User: The target is a DUF1819 domain-containing protein from Bacillota: MISKDYRASIKVVGTVLPDAKLILKKYLELKDLELLRKEVLENNLILKTSRRRAETIFYELRKRYLYDQLDGYNENSFIYFLKKIDSDSIINLLLYYYLCKEERIIYEYIVNLVYEKYNNGSLGISSADTTKFILDIAKKDENVSKWSERTINDVRSGMMGVLKEFGFINSRIRPRFNKPFIPSIIFYYVLYMNRDSIKTIEDVYRCKDFHLFLLLENDINILLEEAYRNEVLDFGRDESRTLIYKYKDIKEIIDDYVNGEIQ

The starting binder is a nanobody: EVQLVESGGGLVQPGGSLTLSCAASGFTFSYYAMAWYRQAPGKKRELVAAIDGFGDIAYMDSVKGRFTISRDNAKNSVYLQMNSLRAEDTAVYYCARVNKLFVQVFSWGQGTLVTVSS

Predicted complex (target, then binder):
């Protein structure tokens, strides 16, 4: 079991989805982080009135999306996905996944509180529920216990802003769940990213990364059946229902998806 | 060519301390997360600690508070300070270059042996 520390960084930068898309698009053109830095900081790529704001945004977006680089060898799966997939809605879900995986408090908020509310039939999630979640962490974690009331309110607003920006709630004021359609290629990406820990069908239901997308048991059943039909997975006849991964890696699945071989 | 070279292993008494070092070359060090794994005799290799290129750190539960991972990007080096060593910490320790999620290993070092015995 391995875990990172909690951060309050969502209050400082937020989702910054339009800036993220500009920076990532420019990176795909340049394929060089130093040239990208110059575009953001010297040529004002993201059109900020303050160099300090541009620096802060670039730092956080590099941390979220770009620090895991291969120096001209194999492209990582994230960069490959962005290169091949041109659907905004699909790209947004991938950017959401990486934001949530980078920020422990957001990850736990969604997979523990938000998912449980959704699974239990709640219509939405409230500011009070979100504040209580943060305060419950403060009881267990020394650093979060030191957060001021202002920091707690800003983090709460930021976490609800993630849900709103990525389409999981309809409003911050009277939020109701409005789950976006989750395409199979997102399911395959997360599945193959976690293949070392997901060995059986039961492991799929236990994988909390799927809870980020509010995928309930029936949603998972449908996606697994699609994975079988698309020859992405097969299932052993053993008692544990061992998964047989039919592709070597997600890049091959992305290619077949783009070529229309997978729906 | 990617190289990860560990040093600093050895024999130490229970309650003692060691510092492991890993010198990296052949890649842009600051762009990658680095990790220490260990493998005790007859056991599977396990992740002990990881540090990303921004200094964010994660530990396995049994070493938290006793071990400290650090990196020096100017020296292309990652370190593991091991304090309050126990017999169960006896293992071959491996430096690794890993992905941002700390789940995929791109490169392994050769390993350095740590033996904790009275």
């Amino acid at each position: 079991m391995i875990s990172k520390d909690y951060r309050a960084s969502i209050k400082v930068v937020g989702t910054v989805l339009p800036d993220a898309k500009l920076i990532l698009k420019k990176y795909l053109e340049l394929k060089d982080l130093e040239l990208l830095r110059k575009e953001v900081l010297e040529n004002n790529l993201i059109l900020k009135t303050s160099r300090r704001r541009a620096e802060t945004i670039f730092y956080e977006l590099r941390k979220r999306y770009l620090y895991d680089q291969l120096d001209g060898y194999n492209e990582n799966s994230f960069i490959y996905f962005l290169k091949k997939i041109d659907s905004d809605s699909i790209i947004n879900l991938l950017l959401y996944y990486y934001l949530c995986k980078e920020e422990r408090i957001i990850y736990e908020y969604i997979v523990n509180l938000v998912y449980e509310k959704y699974n239990n039939g709640s219509l939405g999630i409230s500011s009070a529920d979100t504040t209580k979640f943060i305060l419950d962490i403060a009881k267990k974690d020394e650093n979060v216990s030191k957060w001021s009331e202002r920091t707690i309110n800003d983090v709460r607003s930021g976490m609800m802003g993630v849900l709103k920006e990525f389409g999981f709630i309809n409003s911050r004021i009277r939020p109701r769940f409005n789950k976006p359609f989750i395409p199979s290629i997102i399911f395959y990406y997360v599945l193959y990213m976690n293949r070392d820990s997901i060995k059986t069908i039961e492991d799929v239901y236990r994988c909390k990364d799927f809870h980020l997308f509010l995928l309930l048991e029936n949603d998972i059943n449908i996606l697994l059946e699609e994975a079988y039909r698309n020859e992405v997975l097969d299932f052993g006849r053993d008692e544990s229902r061992t998964l047989i991964y039919k592709y070597k890696d997600i890049k091959e699945i992305i290619d077949d998806y783009v070529n229309g071989e997978i729906q | 060519e990617v190289q990860l070279v560990e040093s600093g292993g050895g024999l130490v008494q229970p309650g003692g301390s060691l510092t492991l070092s890993c010198a990296a070359s052949g890649f842009t060090f600051s762009y990658y997360a680095m990790a220490w794994y260990r493998q005790a005799p007859g056991k599977k290799r396990e992740l002990v600690a990881a540090i990303d290129g921004f200094g964010d750190i994660a530990y396995m539960d049994s070493v938290k508070g006793r071990f400290t991972i650090s990196r020096d990007n100017a020296k292309n080096s990652v370190y593991l300070q091991m304090n309050s060593l126990r017999a169960e910490d006896t293992a071959v320790y491996y430096c690794a270059r890993v992905n941002k999620l700390f789940v995929q290993v791109f490169s392994w070092g050769q390993g350095t042996l740590v033996t904790v015995s009275s």

How does it sit on the target?

Expert: Every structure and outcome here is computed, with no binding measured. Numbering runs sequentially along each chain rather than by an antibody scheme.

In CDR1, the binder's Y31 and Y32 lie against the target loop around Q69. In CDR2, D52 and D56 form salt bridges with the target's helical K63, F54 rests beside it, and A58 meets the target's N-terminal tail. In CDR3, K100 reaches target E102, while L101 lies against target K101 and M193. Each trial is compared with the parent, the best design so far.

User: How does K100H affect recognition of the target?

Expert: Predicted recognition suffers, so the parent stays. The binder's K100 lies along target R64, Y67, D68 and Y98, hydrogen-bonds to the R64 backbone and pairs with E102. With histidine, no reliable binding arrangement emerges. Being shorter and mostly uncharged, it probably cannot replace lysine's polar contacts.

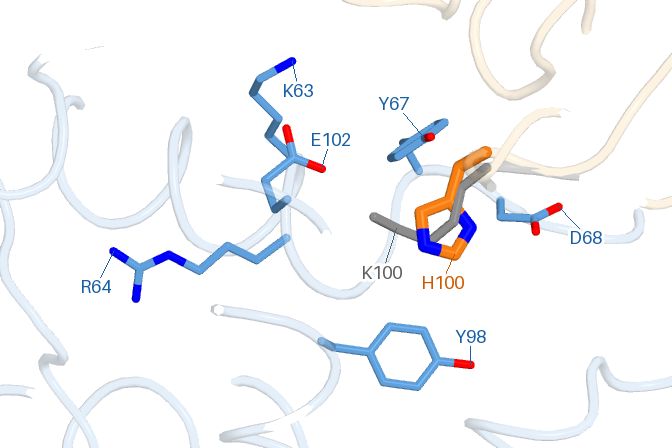
K100H laid onto the parent's pose, with the old side chain gray, the new one orange and target K63, R64, Y67, D68, Y98 and E102 blue. The close-ups each come from a single predicted structure, whose polar contacts are dashed; a bond that most other predictions lack is treated as absent in the text.

User: Does F106Y improve complementarity at the interface?

Expert: Yes, modelled binding improves, and this variant becomes the parent. In CDR3, F106 only grazes target D68, whereas tyrosine rests against it and forms a hydrogen bond. The added hydroxyl suits an acidic partner, which apparently outweighs the binder's K100 losing its own packing against D68.

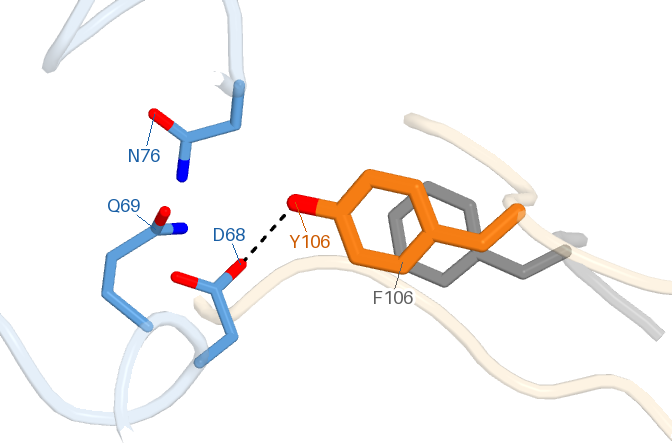
F106Y with target D68, Q69 and N76.

User: My colleague thinks a variant with G53P and D56Q binds more poorly than the parent. Is that true?

Expert: No, it is predicted to bind more strongly, and both CDR2 substitutions carry forward. G53's backbone hydrogen bond to target Y67 gives way to proline packing against that residue. Q56 trades the salt bridge with target K63 for a hydrogen bond, touches target K4 and removes a negative charge near target E102. Elsewhere, the binder's K100 gains a backbone hydrogen bond to Y67 as Y32 loses one, and L101 reaches target Y97. A stiffer loop or less repulsion could help, but this trial cannot divide the credit.

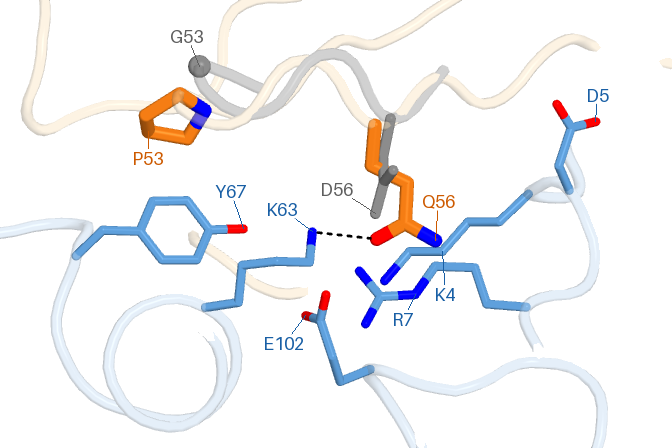
G53P and D56Q with target K4, K63, Y67 and E102.

User: Claim: the I57L variant and the parent bind about equally. True or false?

Expert: True, predicted binding is about equal, and the parent keeps I57. Either side chain at this CDR2 position only skims target S3, K4 and D5. The binder's neighbouring A58 stops packing against S3, at no evident cost.

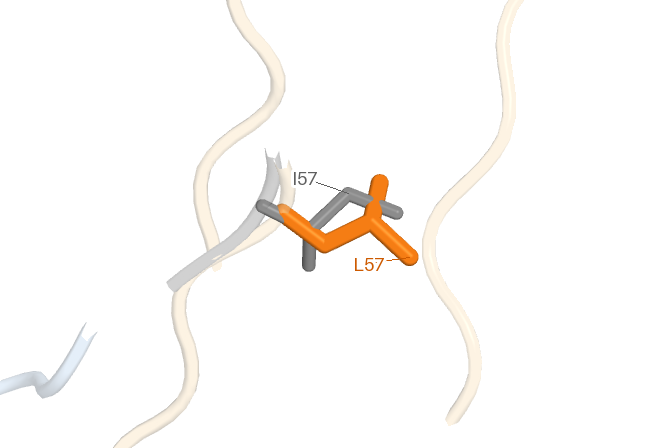
I57L, with no target residue near enough to draw.

User: Real talk, are Y31S and Q56Y together bad news for binding?

Expert: Yes, computed binding suffers badly, and neither is kept. In the parent, Y31 rests on target L33 and Q69, while Q56 touches target K4 and hydrogen-bonds to K63. The variant cannot be placed with confidence. Serine gives up a broad aromatic surface, and tyrosine may fit poorly where glutamine sits, so either or both could be responsible.

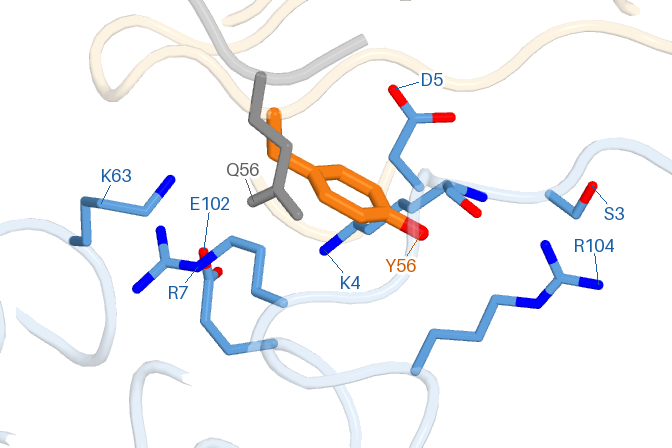
Q56Y laid onto the parent's pose, with target S3, K4, K63, E102 and R104.

User: What's the likely effect of Y32Q?

Expert: Likely a large loss in predicted binding, so Y32 stays. This CDR1 tyrosine covers target D68, Q69 and L70 and hydrogen-bonds to the backbone of Q69 and L70. Glutamine retains only the packing against D68. The ring seems to supply both the surface and the reach needed to hold this target loop.

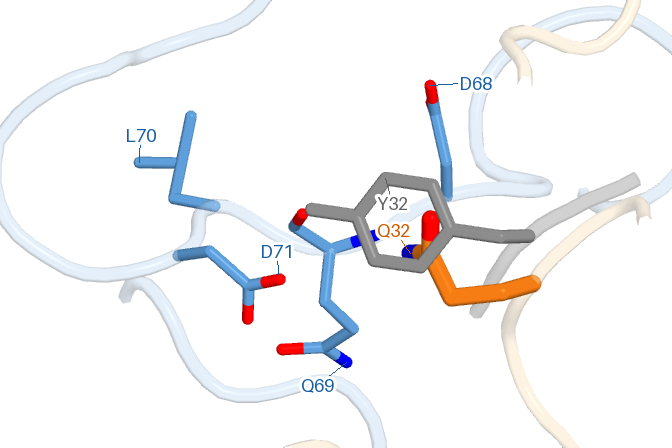
Y32Q with target D68, Q69, L70 and D71.

User: I wonder what K100L does to recognition of the target.

Expert: Modelled recognition suffers severely, and the parent stands. Its K100 hydrogen-bonds to the backbone of target K63 and R64, besides forming the salt bridge with E102. The leucine variant finds no dependable pose. Leucine is hydrophobic like lysine's stem but lacks the charged tip, suggesting that packing alone is insufficient here.

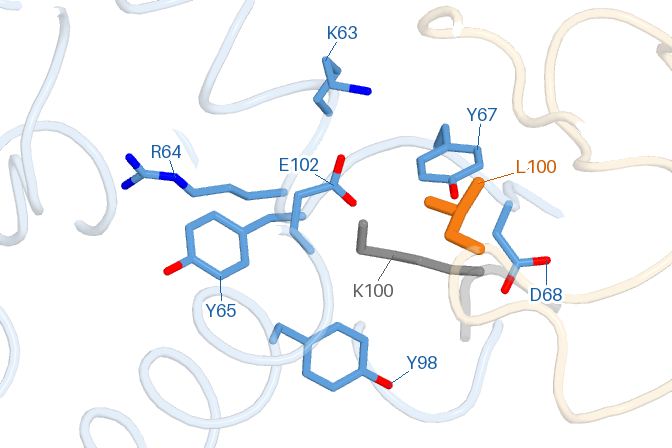
K100L laid onto the parent's pose, with target K63, R64, Y67, Y98 and E102.

User: Does F54Y make the interface more complementary?

Expert: No, binding is predicted to worsen, so F54 remains. This CDR2 ring nestles against the target's Y59, R62, K63 and Y67. Tyrosine loses the contact with R62 and keeps the rest. Its hydroxyl gains no hydrogen bond to the target and may nudge the ring out of its preferred seat.

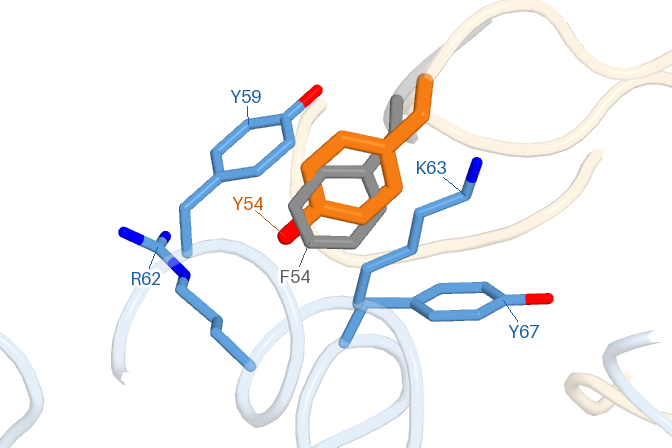
F54Y with target Y59, R62, K63 and Y67.

User: Is it true, as my colleague thinks, that L101V binds more poorly than the parent?

Expert: Yes, the prediction agrees with your colleague by a wide margin, and L101 is retained. That leucine extends from CDR3 to target Y97, Y98, K101 and M193, while the valine variant has no convincing placement. Valine is also hydrophobic, but it is shorter and branches nearer the backbone, so it probably cannot fill this patch.

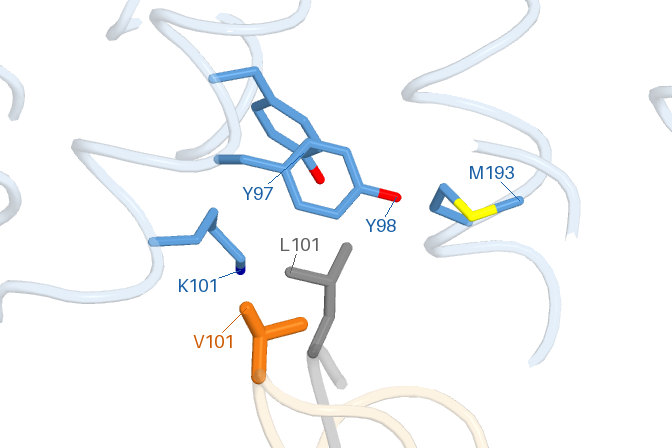
L101V with target Y97, Y98, K101 and M193.

User: Claim: the Y106I variant and the parent bind about equally. True or false?

Expert: False; the variant is expected to bind far worse, and Y106 stays. Isoleucine loses tyrosine's hydrogen bond and packing with target D68 and makes no lasting contact of its own. The binder's L101 and V103 also lose touch with target M193, hinting that the ring helps position the rest of CDR3.

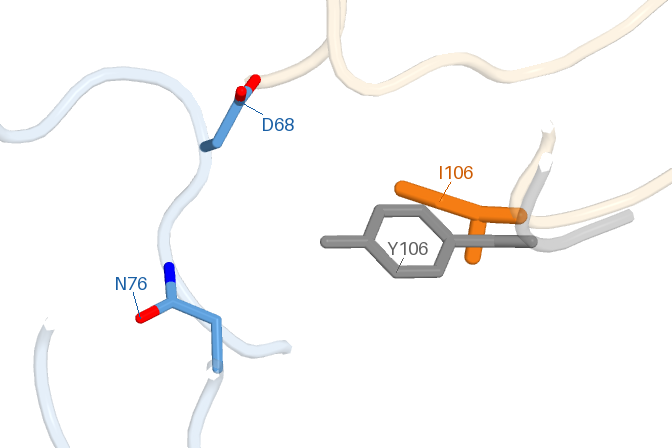
Y106I with target D68 and N76.

User: Real talk, is K100D bad news for binding?

Expert: Yes, predicted binding falls steeply, and the parent is unchanged. No trustworthy pose emerges. Aspartate is too short to reproduce lysine's packing along target R64, Y67 and Y98, and would likely repel E102. Together with histidine and leucine, it points to a need for both length and positive charge.

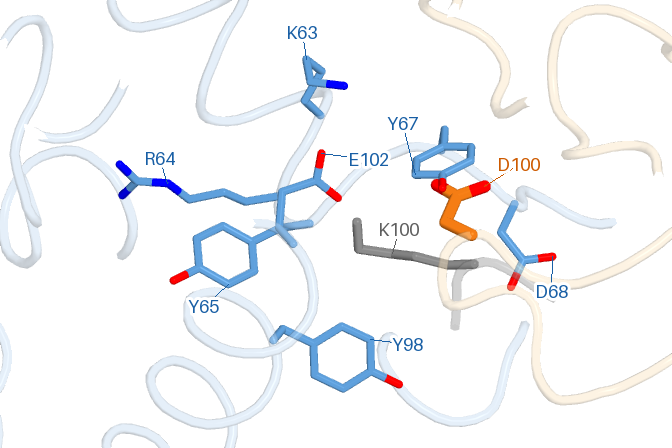
K100D laid onto the parent's pose, with target R64, Y67, D68, Y98 and E102.

User: What's the likely effect of I57T?

Expert: Likely a gain in computed binding, and this variant becomes the parent. Threonine is smaller and more polar than isoleucine, yet both merely brush target S3, K4 and D5. The contacts do not explain the gain.

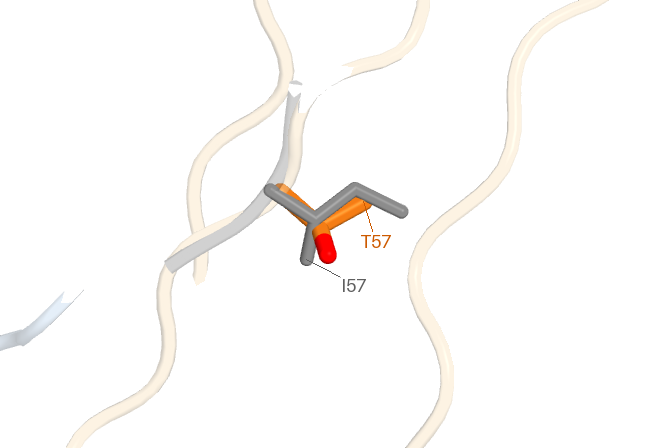
I57T, with no target residue close enough to show.

User: How do A58V and Y59F together affect recognition?

Expert: Predicted recognition suffers greatly, so neither substitution carries forward. Like alanine, V58 sits against target I2, S3 and K4. However, the binder's Y59 shares a backbone-to-backbone hydrogen bond with S3, whereas F59 hardly meets the tail. The binder's D61 gains packing and a backbone hydrogen bond with target M1, but Y32 loses packing against target Q69 and L70, and F102 against target I2. This suggests a shift across the interface, which cannot be pinned on either substitution alone.

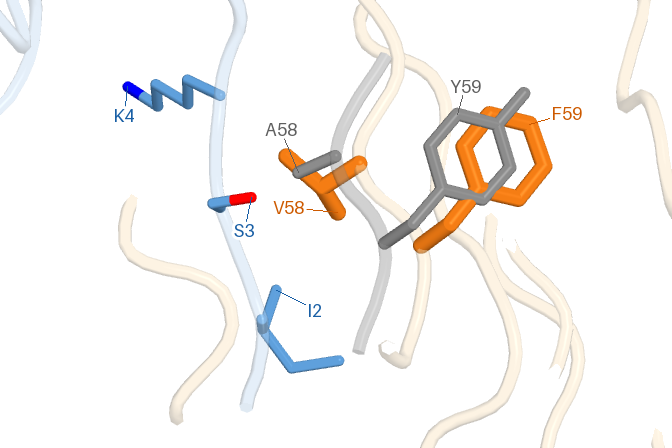
A58V and Y59F with target I2, S3 and K4.

User: Does V98I improve complementarity with the target?

Expert: No, modelled binding is far worse, and V98 stays. Neither side chain makes sustained contact with the target, yet the variant docks differently. Direct contacts offer no explanation, though the extra bulk might alter how CDR3 sits.

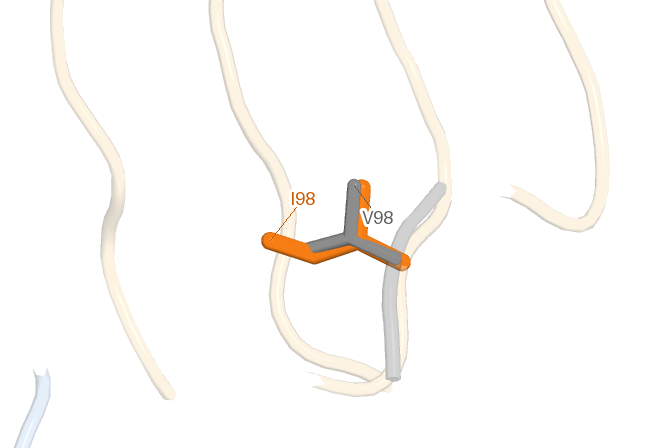
V98I with the parent laid onto the new pose and no target residue near enough to draw.

User: Which design is best overall?

Expert: The one carrying G53P, D56Q, I57T and F106Y, which has a confidently modelled interface and ranks far above the start in predicted binding: EVQLVESGGGLVQPGGSLTLSCAASGFTFSYYAMAWYRQAPGKKRELVAAIDPFGQTAYMDSVKGRFTISRDNAKNSVYLQMNSLRAEDTAVYYCARVNKLFVQVYSWGQGTLVTVSS

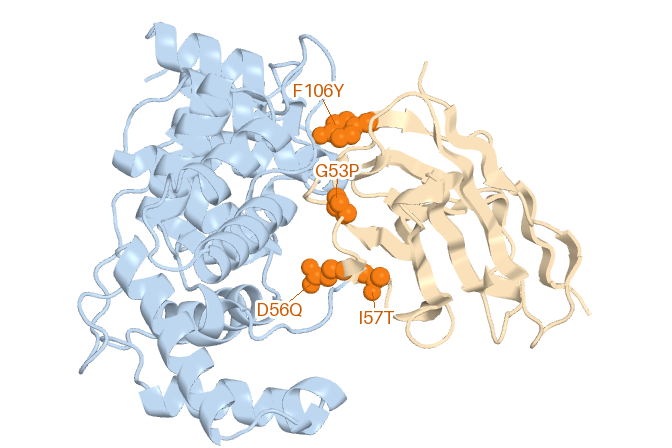
The whole final complex, with the target pale blue, the binder pale orange and side chains that differ from the start as orange spheres.

User: What does this target want from a binder?

Expert: In CDR3, the predictions favor a long, positive K100 reaching target E102 and nearby backbone, a hydrophobic L101 long enough to meet target Y97, Y98 and M193, and Y106 offering a hydroxyl to target D68. In CDR1, they favor the ring and hydrogen bonds of Y32 along the target loop from D68 to L70.

In CDR2, they favor F54's plain aromatic ring against the target helix, and P53 together with a neutral, polar Q56 beside target Y67 and K63. T57 is also preferred, for unclear reasons.

They weigh against removing the binder's positive charge at 100, shortening 101, replacing the rings at 32 or 106, adding a hydroxyl at 54 or enlarging 98. Y31S with Q56Y, and A58V with Y59F, are disfavored as pairs, with their individual effects unresolved.